# Nanobody variants against Oligoflexus acylphosphatase

Target, acylphosphatase from Oligoflexus (possibly one domain of it): MGKVAKRYYFKGRVQGVGFRYHTHSIAAAFPVQGFVQNLPDGRVEMHAEGEEEVLAALVEAIQDRFTGYIHSYEVQDVTALQLKGFEIRR

Starting nanobody (VHH), numbered sequentially along the chain: QVQLQESGGGLVQAGGSLRLSCAVSGISVSLILTYWYRQAPGKQRELVAIIFIGGGTYYADSAKGRFTISRDNTKNTVYLQMDNLKPEDTAVYYCNAPGPFSSYWGQGTQVTVSS

This is the structural model for those sequences.
């Protein structure tokens, strides 16, 4: 079972609503590492490293927690940064 | 006001089964994701299983293949069916639902698995 790294870009009413705080709290329940931060264009960026099944569950938990706030998101496969925790940036 | 109450815990022999219930009031279980956590004495609370709003599920490695999370919208209840129980499954089991401002937790139900 291989660890993968993905970058997610959430669009919608995702800034100023506690998105980073609650995403950090949700991520703490999963065996994932990464970060979440606001982008200047109004999106929220999440970098996540873990098993693919775990990342899918993490994203679904985030979507369920923020039902009605996330309009869409994009995902990219990226190179792992070998982070040791999950943190809020900015 | 959202409230969660666990039940169904007890003493069971290793290899046995129990079904835990999380009765939810104040909101429909179909509108929230629900977690089961457990905490053994002196250990950190750990995730066991999730049921998502859409009905999909996720299981921690310790639960895969032995535990099944489900819900009954008519009874507004989330279940954790635990089969092939082992002494290391001994813990207080909690259901949890994230809320917009804070999480909602039950008081827990004790599961004790004797060898």
């Amino acid at each position: 079972m291989g660890k993968v790294a993905k970058r997610y870009y959430f669009k919608g009413r995702v800034q100023g609503v506690g998105f980073r705080y609650h995403t950090h709290s949700i991520a703490a329940a999963f065996p994932v590492q990464g970060f979440v931060q606001n982008l200047p264009d109004g999106r929220v960026e999440m970098h996540a490293e873990g098993e693919e099944e775990v990342l899918a569950a993490l994203v679904e938990a985030i979507q369920d927690r923020f039902t009605g706030y996330i309009h869409s998101y994009e995902v990219q496969d990226v190179t792992a940064l070998q982070l040791k925790g999950f943190e809020i940036r900015r | 006001q959202v409230q969660l109450q666990e039940s169904g815990g007890g003493l069971v022999q290793a290899g046995g089964s129990l079904r835990l219930s999380c009765a939810v009031s104040g909101i429909s279980v179909s509108l929230i994701l629900t977690y089961w956590y457990r905490q053994a004495p002196g250990k950190q609370r750990e995730l066991v299983a999730i049921i998502f709003i859409g009905g999909g599920t996720y299981y921690a490695d310790s639960a895969k293949g032995r535990f099944t999370i489900s819900r009954d919208n008519t009874k507004n209840t989330v279940y954790l069916q635990m089969d092939n129980l082992k002494p290391e499954d001994t813990a207080v089991y909690y259901c949890n639902a994230p809320g917009p401002f804070s999480s909602y937790w039950g008081q827990g139900t004790q599961v004790t698995v004797s060898s």

None of these binders was made or tested, and all structures and binding effects are computed predictions.

Variant 1. F52Y added a hydroxyl to a ring in the binder's CDR2 that rested against A57, E60 and A61 on a target helix. The mutation brought a large decline in predicted binding relative to the starting design, which remained the running best. No reliable bound arrangement emerged. Alanines offer a hydroxyl no side-chain partner, so the added polar group may have been difficult to bury.

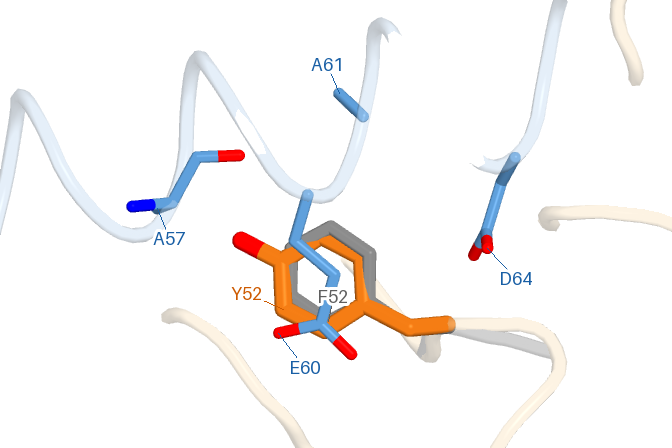
F52Y superimposed on the earlier design's pose near target A57, E60, A61 and D64, with the old side chain gray, the new one orange and target residues blue. Only one of the repeated predictions is pictured each time, with dashes for its possible hydrogen bonds; the text follows the consensus of the predictions, so the two can differ.

Variant 2. F52K exchanged the same ring, which covered target A57, E60 and A61, for a flexible, positively charged chain. The running best was by far the better binder in the prediction, and the variant could not be placed with confidence. Lysine might in principle have paired with target E60, but that prospect apparently did not make up for losing a flat, nonpolar face.

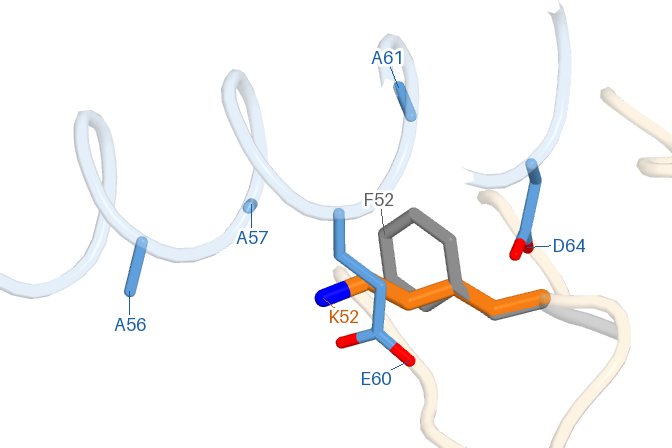
F52K overlaid on the earlier pose, with target A56, A57, E60, A61 and D64.

Variant 3. F101M replaced a ring in the binder's CDR3 that only grazed target R65. The variant was predicted to bind about as well as the running best and was not carried forward. Methionine made the same marginal contact, which suggested that either hydrophobic side chain would do at this peripheral position.

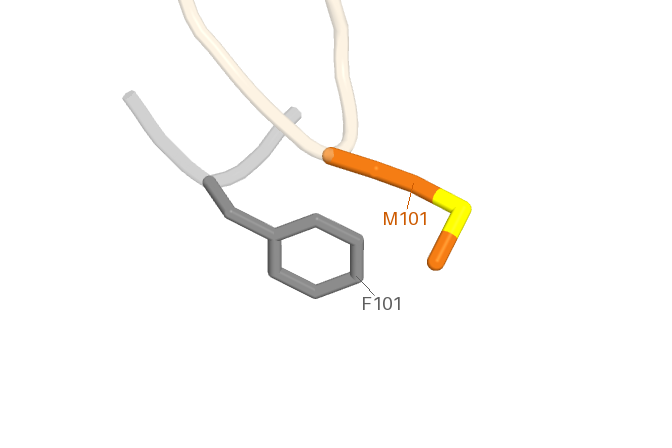
F101M in close-up, with no target residue near enough to be drawn.

Variant 4. I50M and Y58Q changed two CDR2 residues together. Binder I50 had leaned on target F30, and binder Y58 on target F30, V54 and A57. Predicted binding weakened sharply, leaving no dependable pose. Both mutations disturbed the cover over one hydrophobic patch, one by adding flexibility and the other by replacing a ring with an amide, but their effects could not be separated.

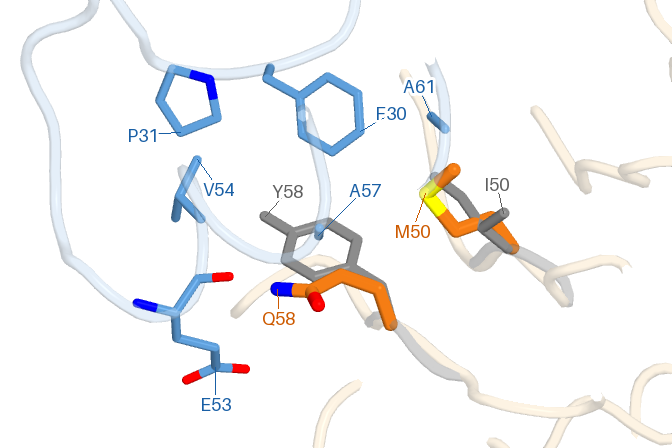
I50M and Y58Q set on the earlier pose beside target F30, P31, E53, V54, A57 and A61.

Variant 5. Y58R put arginine in place of the binder tyrosine that spanned target F30, V54 and A57. This binder was expected to bind much less strongly than the running best, and its position on the target was uncertain. Although the target's acidic E53 lay nearby, the tyrosine's own partners were nonpolar and probably suited a ring better than a charged group.

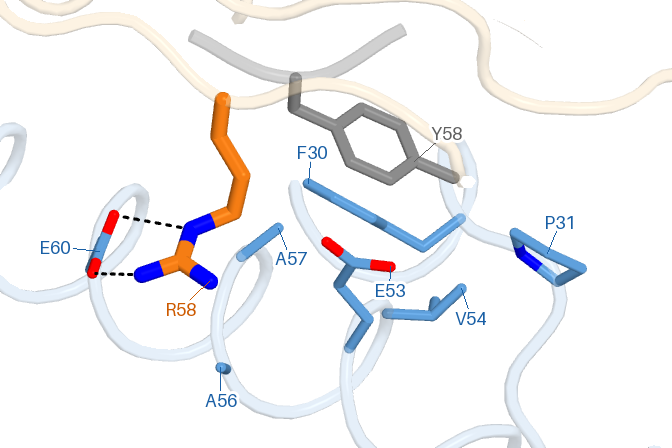
Y58R with target F30, P31, E53, V54, A56, A57 and E60.

Variant 6. L33K was combined with F52Y. In the binder's CDR1, L33 had lain against target A61 and D64, sharing A61 with binder F52. The variant was predicted to associate far less readily than the running best, and no convincing complex formed in the model. F52Y alone had already produced a loss of this kind, so the result said little about lysine at position 33.

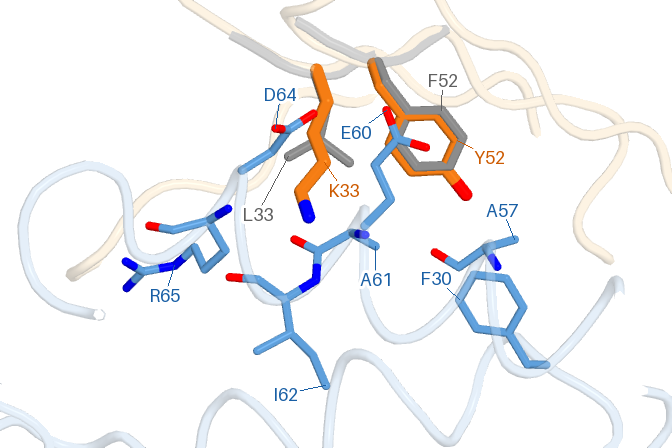
L33K and F52Y mapped onto the earlier pose, with target F30, A57, E60, A61, I62, D64 and R65.

Variant 7. Y58M offered target F30, V54 and A57 a flexible, nonpolar chain instead of the binder's tyrosine. The result was a steep drop in predicted binding, with no trustworthy placement. Hydrophobicity alone seemed insufficient, perhaps because methionine lacked the broad, rigid surface that let the ring reach all three residues.

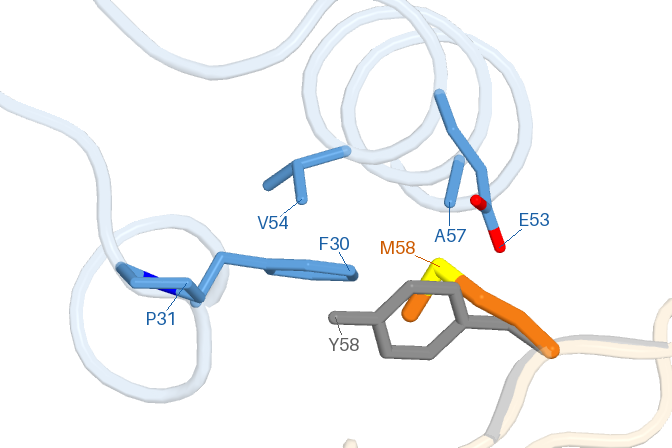
Y58M superimposed on the earlier pose near target F30, P31, E53, V54 and A57.

Variant 8. L33K and F52N made two neighboring binder contacts polar. The leucine had touched target A61 and D64, and the phenylalanine target A57, E60 and A61. The running best outperformed this variant by a wide predicted margin, and the binding geometry was unresolved. Removing both nonpolar partners of target A61 was a plausible cause, though neither mutation was tried alone.

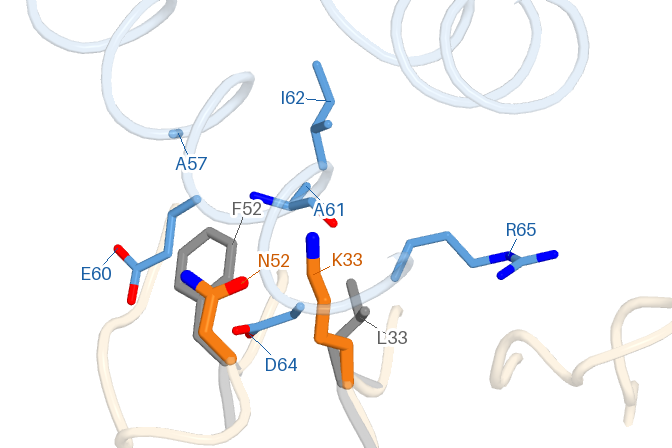
L33K and F52N overlaid on the earlier pose, with target A57, E60, A61, I62, D64 and R65.

Variant 9. Y58D placed a short acid where the binder's ring had met target F30, V54 and A57. The variant was predicted to bind far worse and found no well-defined pose. Aspartate probably left much of the patch uncovered, and its charge may also have been unwelcome near target E53.

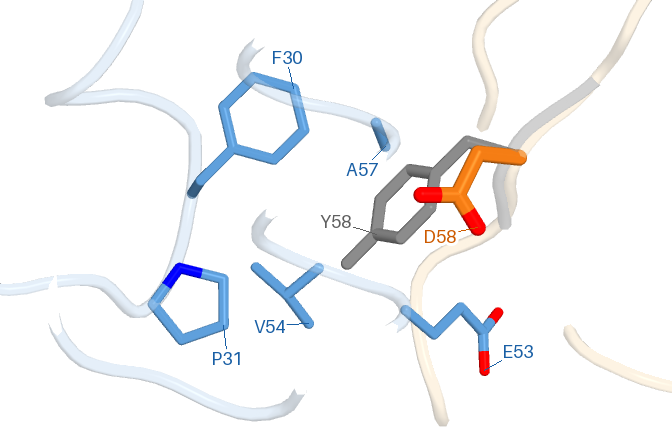
Y58D set on the earlier pose beside target F30, P31, E53, V54 and A57.

Variant 10. Y35K altered a binder CDR1 residue that made only glancing contact with target I26 and A61. Modelled binding weakened greatly, and the complex could no longer be predicted with confidence. Such light contacts did not explain so large a loss. Lysine may have brought charge into a nonpolar space, or the ring may have supported neighboring binder residues.

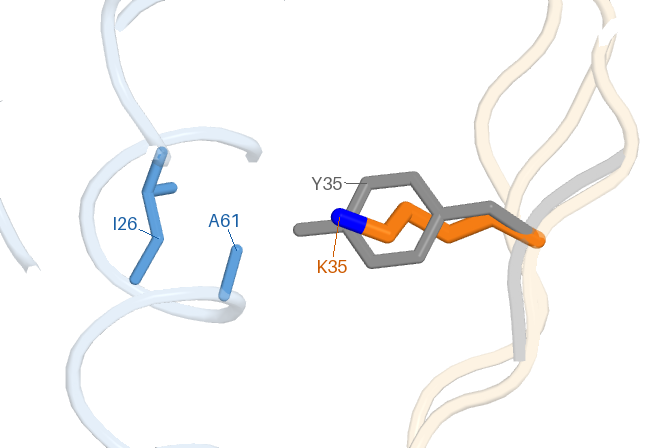
Y35K mapped onto the earlier pose, with target I26 and A61.

Variant 11. F52R substituted arginine for the binder ring lying over target A57, E60 and A61. The computed binding was much less strong than that of the running best, with no settled orientation. As with lysine, nearby target acids did not rescue a positive charge. The site seemed to call for a nonpolar face against the helix.

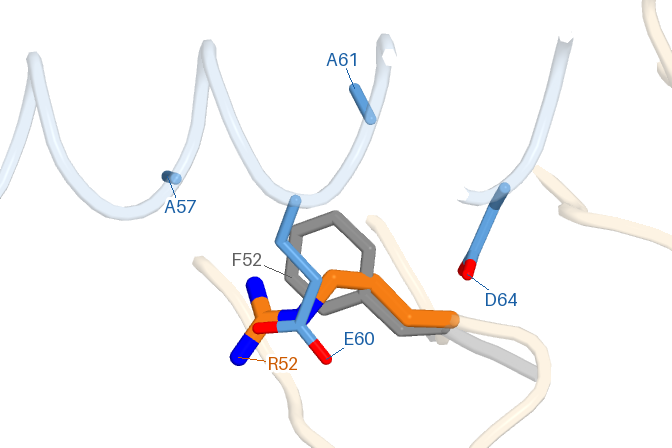
F52R superimposed on the earlier pose near target A57, E60, A61 and D64.

Variant 12. L33Y and F52L moved an aromatic ring from binder position 52, which faced target A57, E60 and A61, to position 33, which faced target A61 and D64. The variant was expected to associate far less readily, and its docking was unreliable. Leucine may have underfilled one site or tyrosine crowded the other; the pair did not distinguish these possibilities.

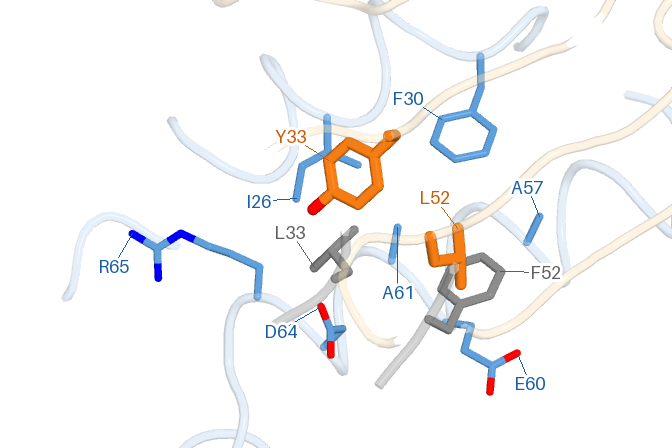
L33Y and F52L with target I26, F30, A57, E60, A61, D64 and R65.

Variant 13. Y58L presented a branched hydrophobic side chain to target F30, V54 and A57, the partners of the binder's tyrosine. A large decline in predicted binding followed, again without a credible pose. Taken with methionine, this suggested that the patch depended on the tyrosine's reach and flat shape, or possibly its hydroxyl, beyond simple nonpolar character.

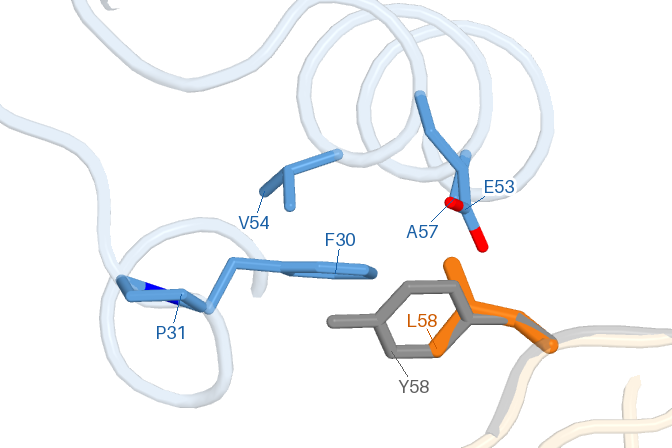
Y58L overlaid on the earlier pose, with target F30, P31, E53, V54 and A57.

Variant 14. P100G removed a proline from the binder's CDR3 whose backbone hydrogen-bonded to target R65. The running best was predicted to be much the better binder, and the variant's placement was uncertain. Glycine retains a backbone carbonyl but allows far more motion, so the proline had probably helped hold the loop in a shape that could accept the bond.

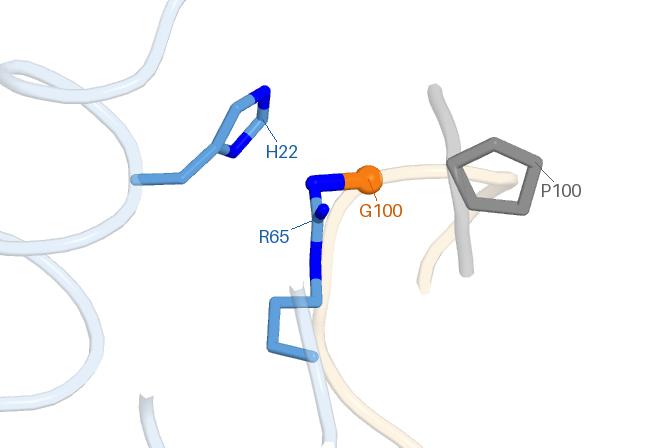
P100G with target H22 and R65.

Variant 15. Y58N and F101W shrank the binder residue covering target F30, V54 and A57 while enlarging one that brushed target R65. The variant was predicted to bind far worse and yielded no secure pose. Y58N was the likelier cause, since every lone substitution there had been costly, but the tryptophan's effect was not isolated.

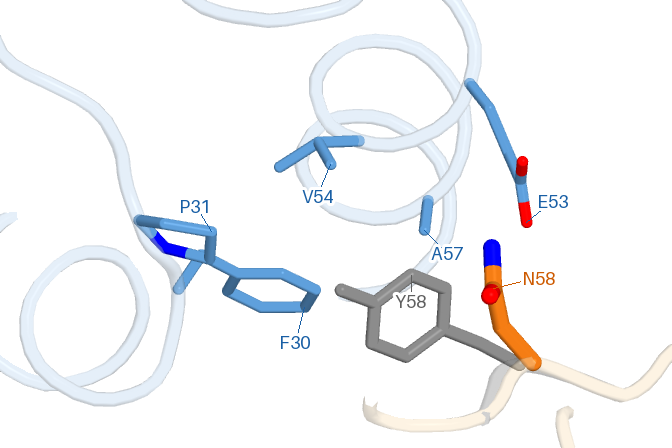
Y58N set on the earlier pose beside target F30, P31, E53, V54 and A57.

Variant 16. P98V replaced another binder CDR3 proline, one in only slight contact with target R65. Predicted binding improved, and this variant became the running best. Valine's contact with R65 was just as slight, so the contacts did not account for the gain. Releasing proline's backbone constraint may have let the loop settle more comfortably.

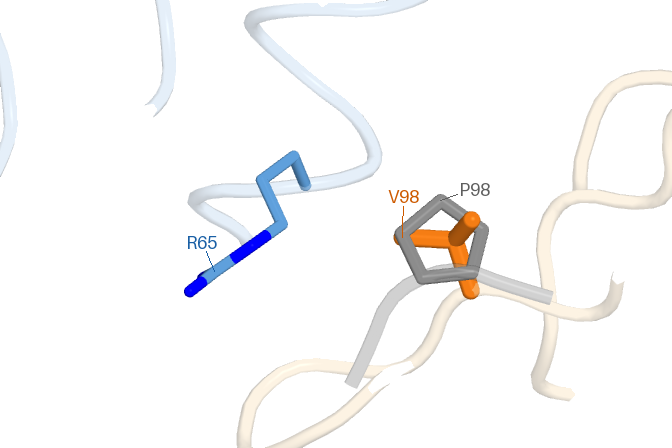
P98V with target R65.

Variant 17. G54S, added on top of P98V, gave a side chain to a binder CDR2 position with no consistent target contact. The variant was expected to bind more strongly and became the running best. The new serine hydrogen-bonded to target E60. A small hydroxyl donor suits a carboxylate, and it probably helped by engaging this acid while leaving the packing of binder F52 intact.

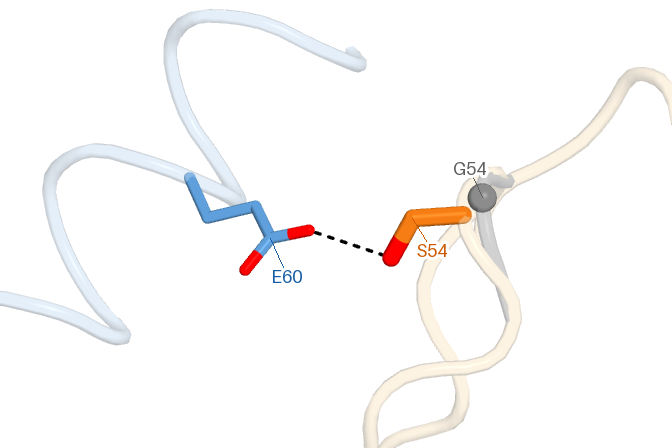
G54S with target E60.

Variant 18. Y35W and S103D were added to the binder carrying P98V and G54S. Its Y35 had only skimmed target I26 and A61, and S103 in CDR3 had no regular contact. The variant was predicted to associate more readily than the running best and replaced it. Binder W35 nestled against target I26, A29 and F30, while binder D103 came only lightly into contact with target R65. Binder V98 now rested against R65, and the backbone hydrogen bond from binder G99 to R65, seen in the starting design, was regained. The larger ring plausibly filled nonpolar space, and the acid may have complemented the arginine's charge, but neither mutation could be credited alone.

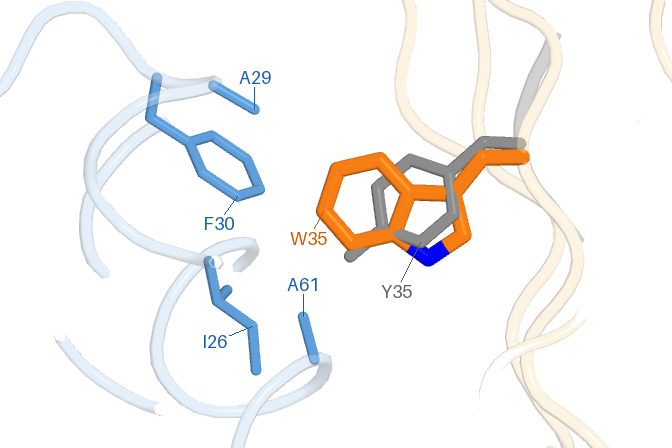
Y35W with target I26, A29, F30 and A61.

The best design overall carried Y35W, G54S, P98V and S103D. It was predicted to bind far better than the starting nanobody, with a confidently modelled interface.

Final sequence: QVQLQESGGGLVQAGGSLRLSCAVSGISVSLILTWWYRQAPGKQRELVAIIFISGGTYYADSAKGRFTISRDNTKNTVYLQMDNLKPEDTAVYYCNAVGPFSDYWGQGTQVTVSS

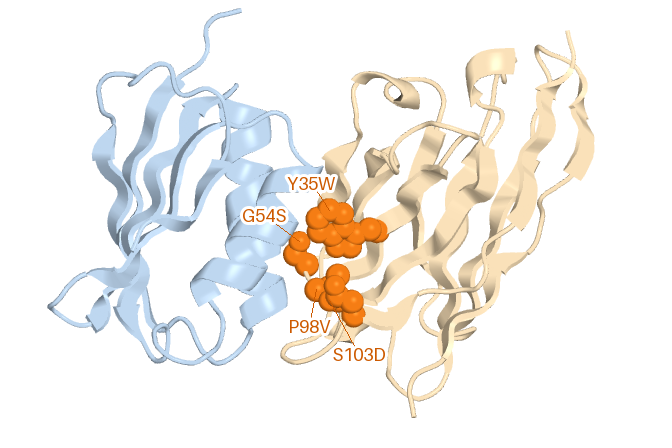
The whole final complex, with the target pale blue, the binder pale orange and the side chains that differ from the start as orange spheres.

The predictions favored broad nonpolar cover over the target's helices and the adjoining F30 loop. Binder F52 lay over target A57, E60 and A61, and binder Y58 over target F30, V54 and A57; no tested replacement preserved predicted binding at either position. A large aromatic suited binder position 35, where tryptophan reached target I26, A29 and F30. Binder L33, L47 and I50 completed the cover on target A61, A29 and F30, respectively, although none was varied alone.

Polar contacts in the modelled complex bordered this packing. A small hydrogen-bond donor at binder position 54 served target E60, the backbone of binder I53 bonded to target D64, and binder K64 formed a salt bridge with target E53. Target R65 was held by the backbone of binder G99 and P100, with V98 alongside, and the predictions preferred proline to glycine at 100 but valine to proline at 98. Binder F101, which finally rested on target Y69, had tolerated methionine in the starting design.

The predictions argued against charge at binder positions 52 and 58, lysine at 35, aliphatic substitutes for Y58, even one added hydroxyl on F52, and glycine at 100. They favored keeping the central rings and adding well-matched contacts around them.